Target, a bacterial four-helix bundle protein: MSTKRFQELQVYQLSEQLADDIWKIVDGWHFFAKDTIGKQIVRSADSIGANIAEGFGRGSYQENKRFVKIARGSLNETQHWLRRAYTRNLLTTEQINSILIIINELAPKLNSYLNSIGNLPNDKSQMTND

Starting design, a 64-residue minibinder: QLTFREQLDVLERKASQDPTGHEFLELAVVAQFVKFEAEMAGDGAAARLAREIEERFSRESKER

Folding the sequences together gives this model.
């Protein structure tokens, strides 16, 4: 099966699901939480899919890998903010478990996707002249 | 500061002291955060142990 659009990528679909679930939870928080940790976690969660999409649209395998690494960093940041939110009683145990199920699938698949990009050995000539 | 192994030991003790099993879901969440932090610290042994513990606690919470 060939992947023709980033919306077909499992890692993109999981990142959208994660970000949407986080948005729905944060939308229900009181104002102080929304205005502080809520802004941070929504931004980091949205960045995962945004960087996957941007990397997919780049004209070289090395640029695609660079953006996927940035997406992985955003996933790590999202996990940081999830822990902080949970310890601050902003997440029920049910809410955090639901989110962690998505992350447990996304994290290894993001690494697999990163490793799958490009097989050409040491070929910087793969960069397009965009 | 507790090492990752010591943190996991605390979770095991709390699980053994809970005959009703009501806390397994919360303990699983904490174990998963330990797993994440061990991975970030490069402690693969602690991360694997934390994953095994998290999976067991999650399974037990669903069976109750």
């Amino acid at each position: 099966m060939s992947t023709k659009r980033f919306q077909e990528l499992q890692v993109y679909q999981l990142s959208e699901q994660l970000a949407d679930d986080i948005w729905k939870i944060v939308d229900g928080w009181h104002f102080f939480a929304k205005d502080t940790i809520g802004k941070q976690i929504v931004r980091s969660a949205d960045s995962i899919g945004a960087n996957i999409a941007e990397g997919f649209g780049r004209g070289s395998y090395q640029e695609n890998k660079r953006f996927v690494k940035i997406a992985r960093g955003s996933l790590n940041e999202t996990q940081h903010w999830l822990r902080r939110a949970y310890t601050r009683n902003l997440l029920t145990t049910e809410q955090i478990n639901s989110i962690l199920i998505i992350i447990n699938e996304l994290a290894p698949k993001l690494n697999s996707y990163l490793n799958s990009i490009g097989n050409l050995p040491n070929d910087k000539s793969q960069m397009t002249n965009d | 500061q507790l090492t990752f192994r010591e943190q996991l030991d605390v979770l095991e003790r709390k699980a053994s002291q809970d005959p009703t099993g009501h806390e397994f879901l919360e303990l699983a969440v904490v174990a998963q955060f330990v797993k994440f932090e061990a991975e970030m610290a490069g402690d693969g042994a602690a991360a694997r142990l934390a994953r095994e513990i998290e999976e067991r606690f999650s399974r037990e919470s669903k069976e109750r």

The site lay on the target's helices, between Asn76 and Asn104. It offered a hydrophobic patch made of Leu82, Tyr86, Ile96 and Leu100, with polar residues such as Gln79, Arg83, Thr93 and Asn97 alongside. The starting binder met it with its second helix, setting Val29 and Phe33 against the patch while its Glu37 formed a salt bridge with target Arg83. All structures and binding effects described here came from prediction, and none was measured.

In each round, changes were made to the template, meaning the best design up to that point.

## Round 1: Phe36Leu

Binder Phe36, which rested against target Gln79, became leucine. The change seemed to diminish predicted affinity. The variant could not be placed reliably on the target, but the smaller leucine may have covered less of the surface than the ring did.

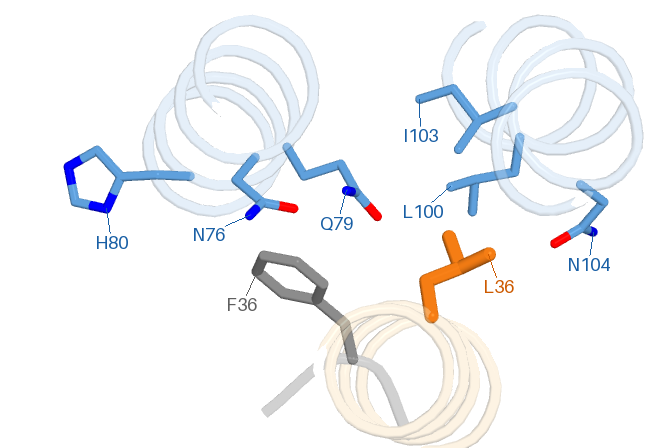
Phe36Leu near target Asn76, Gln79 and His80, with the old side chain in gray, the new one in orange and target residues in blue. Only one of the repeated predictions is pictured each time, with dashes for its possible hydrogen bonds; only those that persist from model to model count as bonds in the text.

## Round 2: Val29Tyr/Phe33Met/Phe36Ile

Binder Val29 touched target Tyr86 and Ile96, Phe33 touched those two plus Leu82 and Arg83, and Phe36 met Gln79. Replacing all three gave what was predicted to be a much looser binder than the template. No dependable binding mode emerged. Adding bulk at one position while removing two rings probably spoiled the fit, though no single change could be blamed.

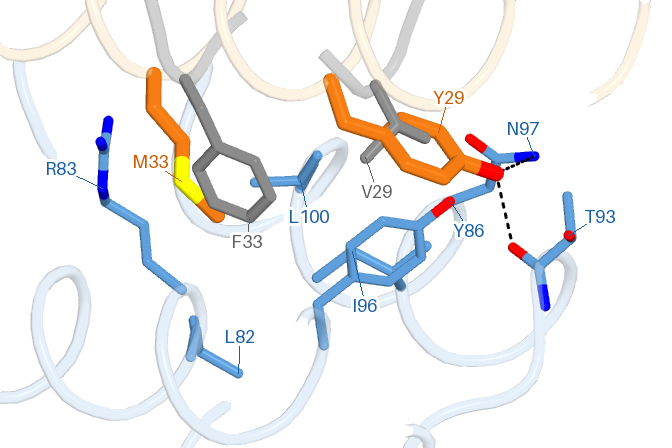
Phe33Met and Val29Tyr beside target Leu82, Arg83, Tyr86 and Ile96.

## Round 3: His22Arg/Glu26Gln/Gln32Arg

Binder His22 had no steady partner, Glu26 lay against target Thr93, and Gln32 touched target Leu100 while hydrogen-bonding to Asn104. In the model, the three changes strongly disfavored complex formation. The new contacts were uncertain. Each change made the binder more positive, and an arginine may also have been a poor neighbor for Leu100.

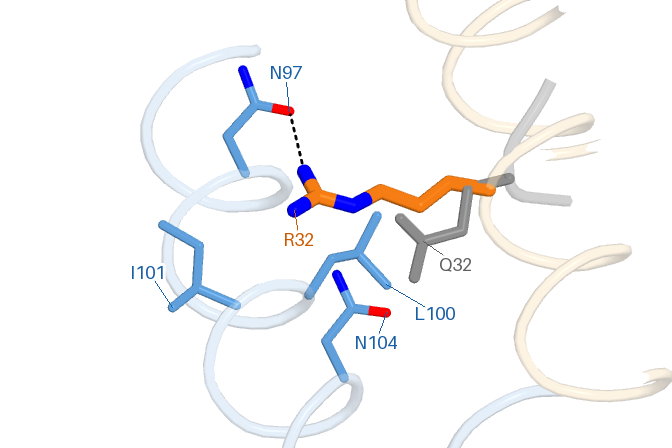
Gln32Arg near target Leu100 and Asn104.

## Round 4: Phe33Arg

Arginine replaced the binder ring that sat among target Leu82, Arg83, Tyr86 and Ile96. Predicted affinity fell sharply, and the binder had no well-defined position. A positive charge was presumably costly to bury in a hydrophobic pocket, especially next to the target's own arginine.

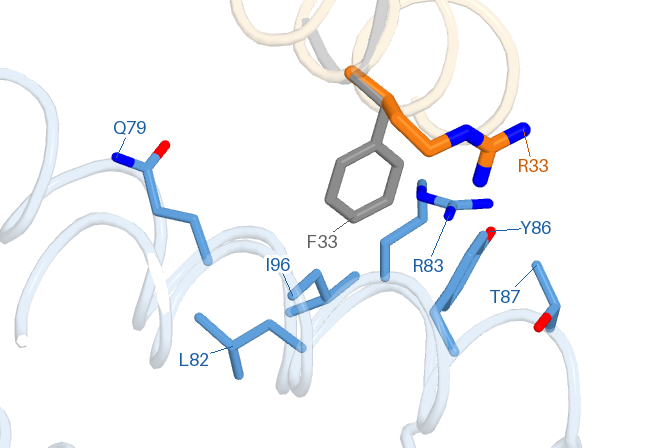
Phe33Arg, laid onto the template's pose, among target Leu82, Arg83, Tyr86 and Ile96.

## Round 5: Leu25Ile

Binder Leu25, in contact with target Thr93 and Asn97, was exchanged for its isomer. The result was expected to bind more loosely than the template. There was no trustworthy complex to inspect, but isoleucine branches at the beta carbon, which can suit a helix less well and shifts bulk toward the backbone.

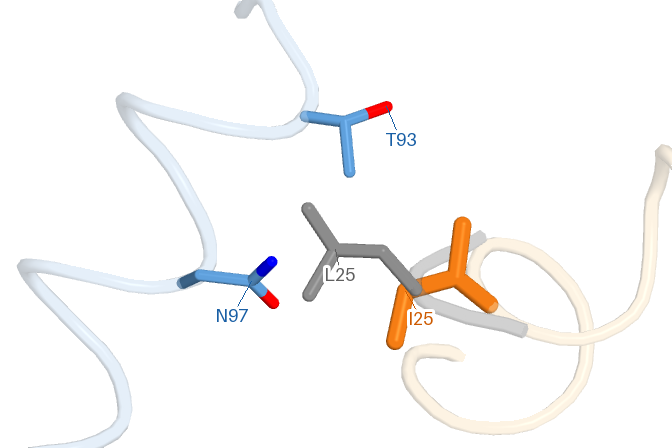
Leu25Ile beside target Thr93 and Asn97.

## Round 6: Leu25Thr

The same leucine, against target Thr93 and Asn97, became a small, polar threonine. This was predicted to disfavor complex formation, and the contacts were unresolved. Threonine shares isoleucine's beta branch, so shape may have mattered here as much as polarity.

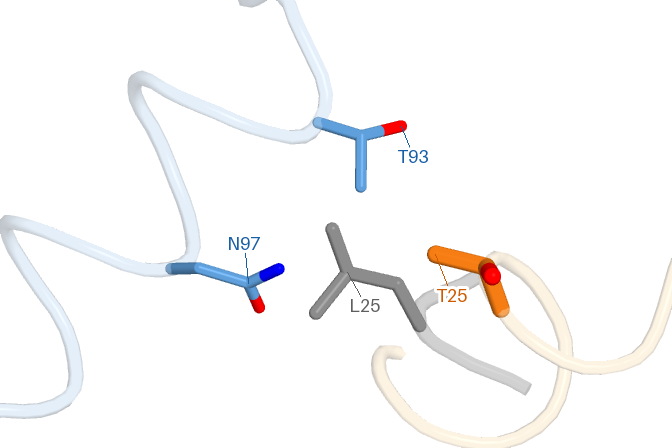
Leu25Thr beside target Thr93 and Asn97.

## Round 7: Leu25Thr/Glu26Asp/Phe33Gly

Binder Leu25 and Glu26, both touching target Thr93, were shortened, and Phe33 gave up its side chain in the pocket by target Leu82. The set seemed to diminish computed affinity greatly, leaving no reliable pose. Glycine would empty the pocket and could loosen the helix, although its share of the loss was not isolated.

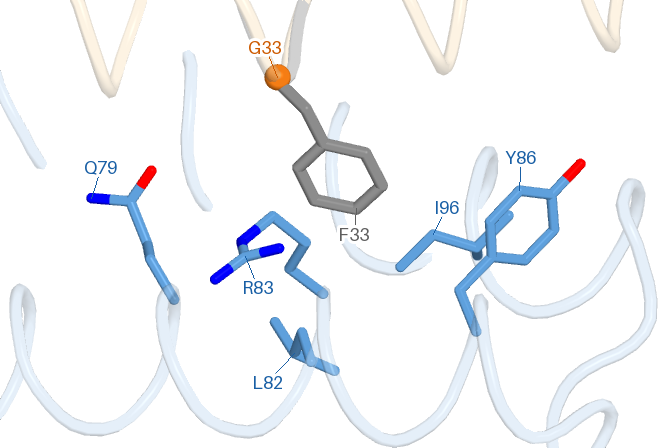
Phe33Gly, laid onto the template's pose, with target Leu82, Arg83, Tyr86 and Ile96.

## Round 8: Gln32Glu/Phe33Ile/Phe36Leu

Binder Gln32, next to target Leu100 and Asn104, became acidic, while Phe33 in the pocket and Phe36 on target Gln79 became aliphatic. The prediction was for a far looser binder, with no settled orientation. Simple hydrophobicity may not have substituted for the rings, but the added charge confounded that reading.

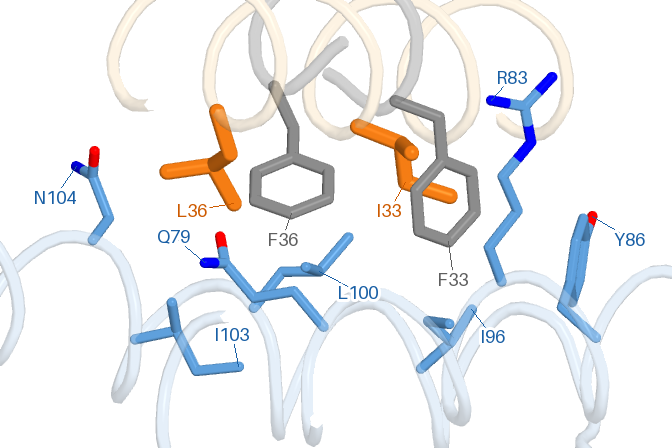
Phe33Ile and Phe36Leu near target Gln79, Arg83, Tyr86 and Ile96.

## Round 9: Leu25Met

Methionine took the place of binder Leu25 against target Thr93 and Asn97. The change was predicted to favor complex formation, and it was carried into the template. Met25 touched only Thr93, so its contacts did not explain the gain. A flexible, unbranched side chain plausibly suited this helical position, which would agree with the losses for isoleucine and threonine.

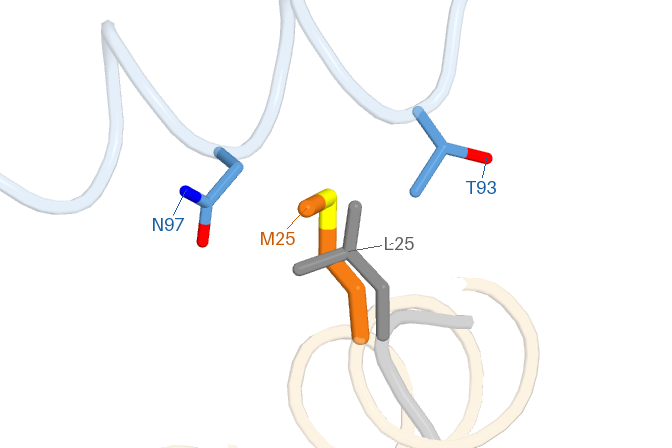
Leu25Met beside target Thr93 and Asn97.

## Round 10: His22Arg/Glu26Thr/Lys35Arg

In the new template, binder His22 hydrogen-bonded to target Glu94, Glu26 lay on Thr93, and Lys35 just grazed Asn104. Changing all three seemed to cut predicted affinity severely. The complex was too uncertain to read. Arginine could in principle have paired with Glu94, but any such benefit did not rescue the combination.

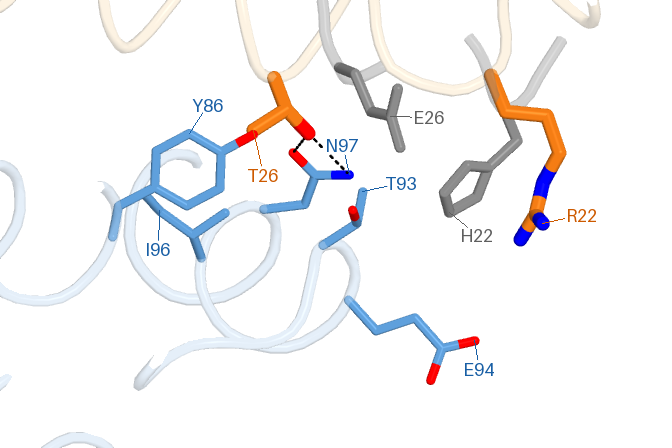
Glu26Thr and His22Arg near target Tyr86, Thr93 and Glu94.

## Round 11: Glu26Thr

Binder Glu26, the neighbor of target Thr93, was now changed alone. It gave a much looser binder in the model, with no secure placement, so this change could have sufficed for the previous round's loss. The Thr93 contact hardly explained so large an effect; lost charge or a beta branch within the helix may have contributed.

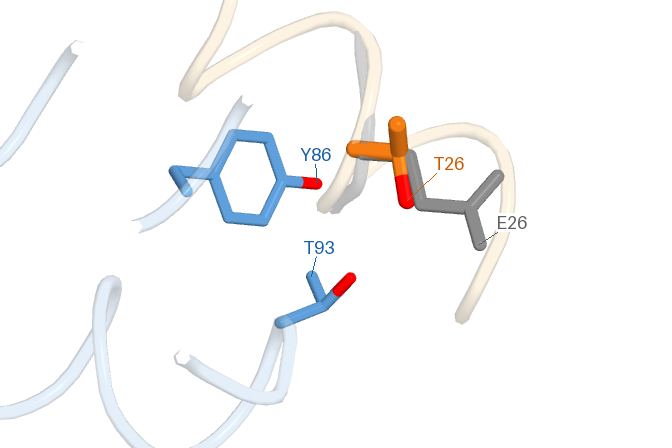
Glu26Thr, laid onto the template's pose, beside target Tyr86 and Thr93.

## Round 12: Phe33Glu

Glutamate replaced binder Phe33 among target Leu82, Arg83, Tyr86 and Ile96. This was computed to disfavor complex formation heavily, and no convincing interface remained. With both charges having fared badly, the pocket apparently needed a nonpolar occupant more than Arg83 needed another acidic partner.

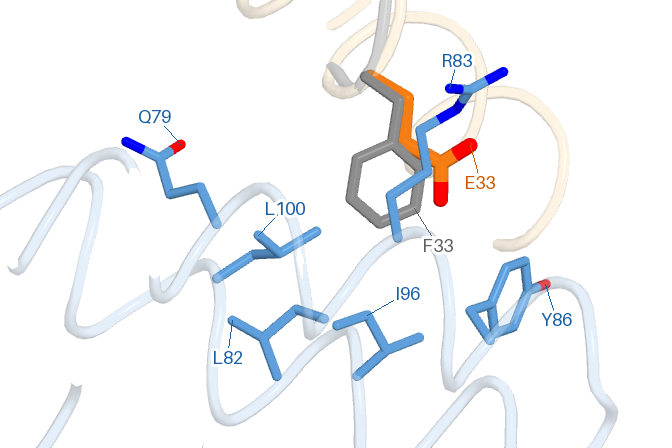
Phe33Glu, laid onto the template's pose, among target Leu82, Arg83, Tyr86 and Ile96.

## Round 13: His22Tyr

Binder His22, hydrogen-bonded to target Glu94, became tyrosine. The change seemed to leave predicted affinity about intact, and the template kept histidine. Tyr22 leaned against Glu94 without the hydrogen bond, suggesting that either kind of contact served at this edge of the site.

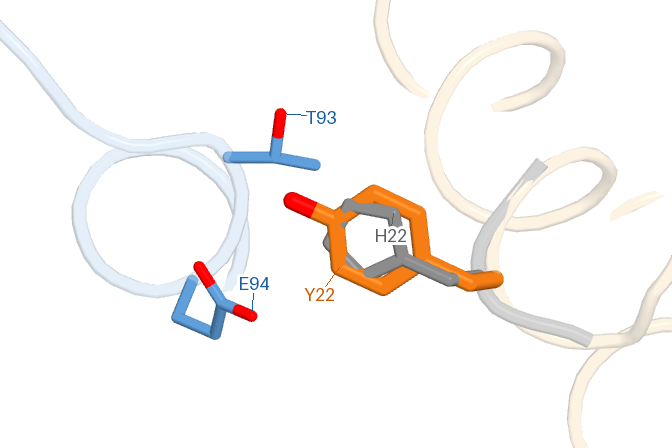
His22Tyr beside target Thr93 and Glu94.

## Round 14: Gln32Phe

Binder Gln32 touched target Leu100 and hydrogen-bonded to Asn104. With phenylalanine there, the design was predicted to bind far more tightly, and it became the template. The ring lay across target Leu100, Ile103 and Asn104, while Glu54, on the binder's third helix, picked up a hydrogen bond to Asn104. The gain probably came from burying more hydrophobic surface while that asparagine still had a polar partner.

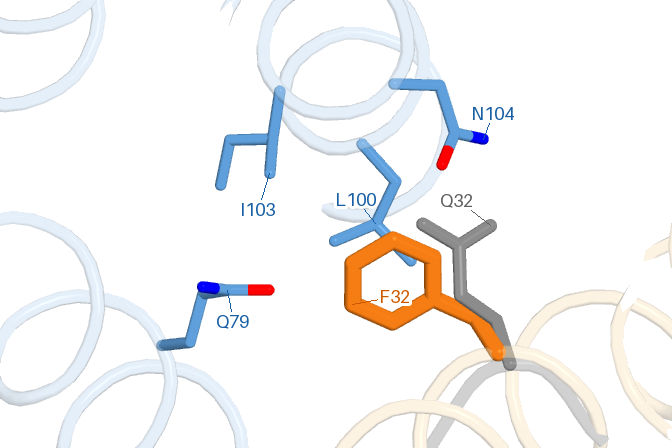
Gln32Phe with target Leu100, Ile103 and Asn104.

## Round 15: Phe33Tyr

A hydroxyl was added to binder Phe33, which now contacted target Leu82, Arg83, Ile96 and Leu100. The change strongly disfavored the modelled complex, and its geometry became uncertain. The pocket probably lacked either room or a hydrogen-bond partner for the hydroxyl, in keeping with its rejection of charged residues.

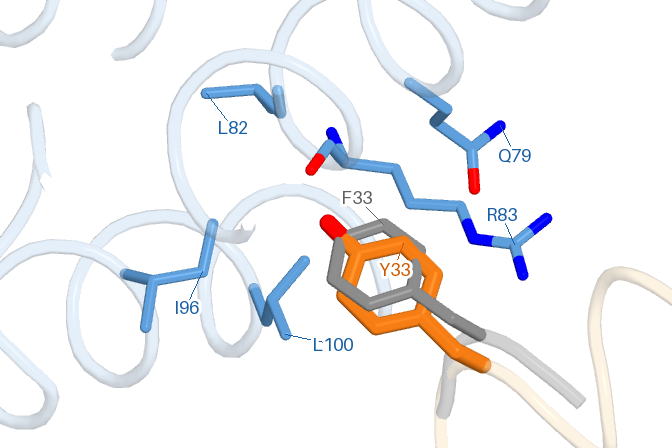
Phe33Tyr among target Leu82, Arg83, Ile96 and Leu100.

## Round 16: Val29Leu/Phe32Ala/Glu54Asp

Binder Val29 sat on target Tyr86, Ile96 and Leu100, Phe32 covered Leu100, Ile103 and Asn104, and Glu54 hydrogen-bonded to Asn104. Together the replacements seemed to reduce predicted affinity greatly. No contacts could be assigned with confidence. Losing the Phe32 ring was a plausible cause, though the other two changes may have added to it.

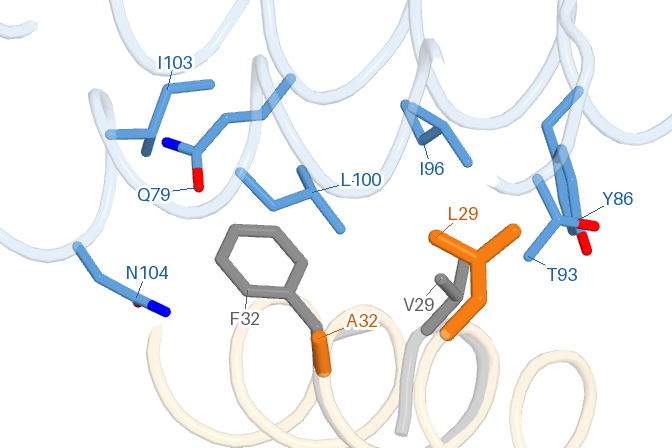
Val29Leu and Phe32Ala, laid onto the template's pose, with target Tyr86, Ile96, Leu100 and Ile103.

## Round 17: His22Glu/Glu26Gln/Val29Leu

These changes involved binder His22 at target Glu94, Glu26 at Thr93, and Val29 on the hydrophobic patch. The variant was expected to be a much looser binder, and its position was poorly defined. Glu22 may have repelled Glu94. Glu26Gln and Val29Leu had each appeared in another unfavorable set, but neither was tested alone.

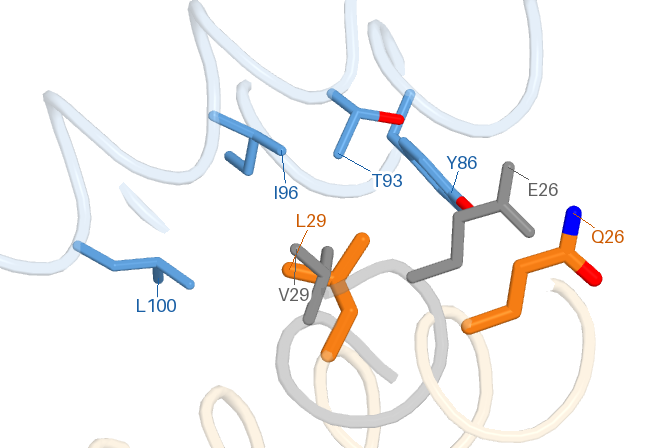
Val29Leu and Glu26Gln near target Tyr86, Thr93, Ile96 and Leu100.

## Round 18: Val29Ile/Arg51Gln/Glu54Tyr

Binder Val29 touched target Tyr86, Ile96 and Leu100, Arg51 had no lasting contact, and Glu54 hydrogen-bonded to Asn104. The combination was predicted to favor complex formation, and all three changes entered the template.

Ile29 kept valine's contacts and also reached target Thr93. Gln51 took over the hydrogen bond to Asn104, and Tyr54 settled against the same residue. Meanwhile, binder Glu26 lost its contact with Thr93, and Lys35 lost a hydrogen bond to Asn104. Fuller packing on the patch or the new arrangement around Asn104 could have produced the gain, and the two could not be separated.

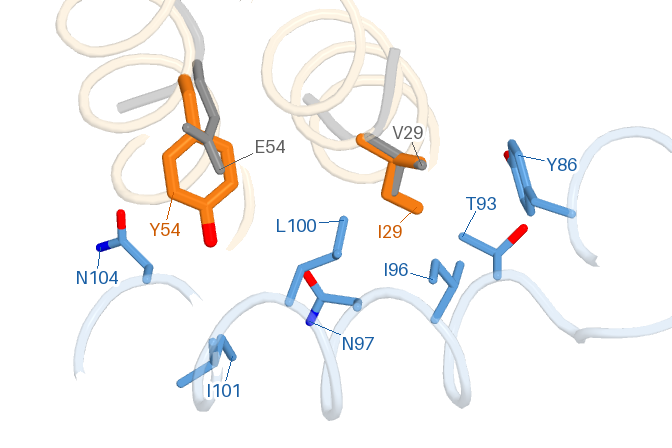
Val29Ile and Glu54Tyr with target Tyr86, Thr93, Ile96, Leu100 and Asn104.

## Round 19: Ile29Ser/Phe33Met/Tyr54Gln

Binder Ile29 and Phe33 shared target Tyr86, Ile96 and Leu100, while Tyr54 rested on Asn104. Replacing them seemed to diminish computed affinity drastically, and no reliable complex was found. Stripping so much nonpolar surface from the interface was the likely cause.

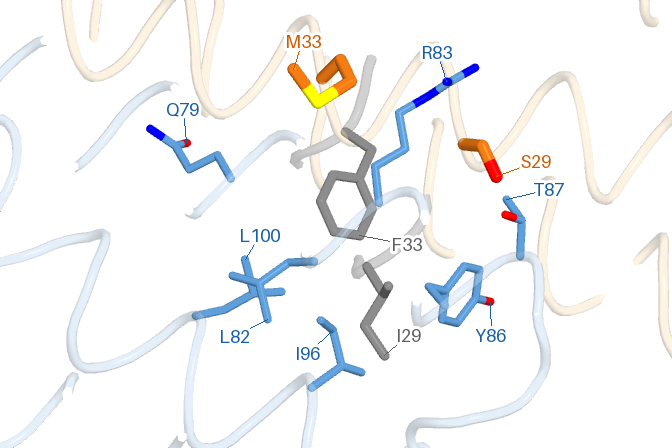
Phe33Met and Ile29Ser near target Leu82, Tyr86, Ile96 and Leu100.

## The resulting design

The best design overall came from round 18: QLTFREQLDVLERKASQDPTGHEFMELAIVAFFVKFEAEMAGDGAAARLAQEIYERFSRESKER

It carried Leu25Met/Val29Ile/Gln32Phe/Arg51Gln/Glu54Tyr. Its interface was modelled with confidence, and it was predicted to bind far better than the starting design.

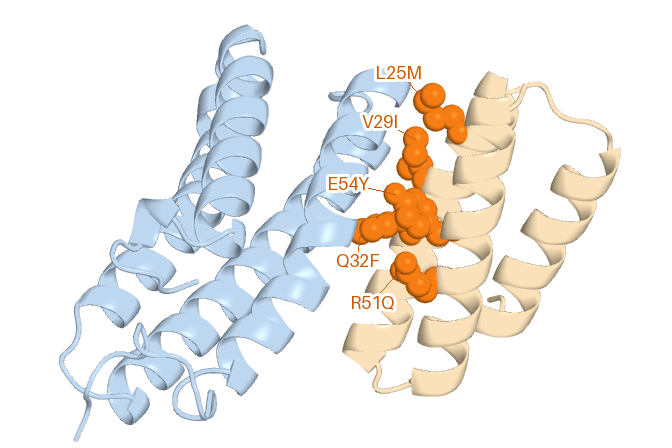
The whole final complex, with the target in pale blue, the binder in pale orange and the side chains that differ from the start as orange spheres.

## What this target wants

The predictions favored a hydrophobic stripe along the binder's second helix. At its center was Phe33, against target Leu82, Arg83, Tyr86, Ile96 and Leu100. A second phenylalanine at binder position 32, reaching target Ile103, brought the largest predicted gain, and a third at 36, ending up against target Asn76, Gln79 and His80, was preferred to leucine. Position 29 held valine or isoleucine in every favored design, and position 25 did best with methionine.

Around that stripe, the favored design gave the target's polar residues partners: binder Gln51 and Tyr54 for Asn104, and histidine at 22 for Glu94, where tyrosine had served about equally. Binder Glu37 kept its salt bridge to target Arg83, though it was never varied.

The predictions argued against a charge or hydroxyl at binder position 33, beta-branched residues at 25, and threonine in place of Glu26. They favored keeping the central ring intact and extending the nonpolar packing outward from it.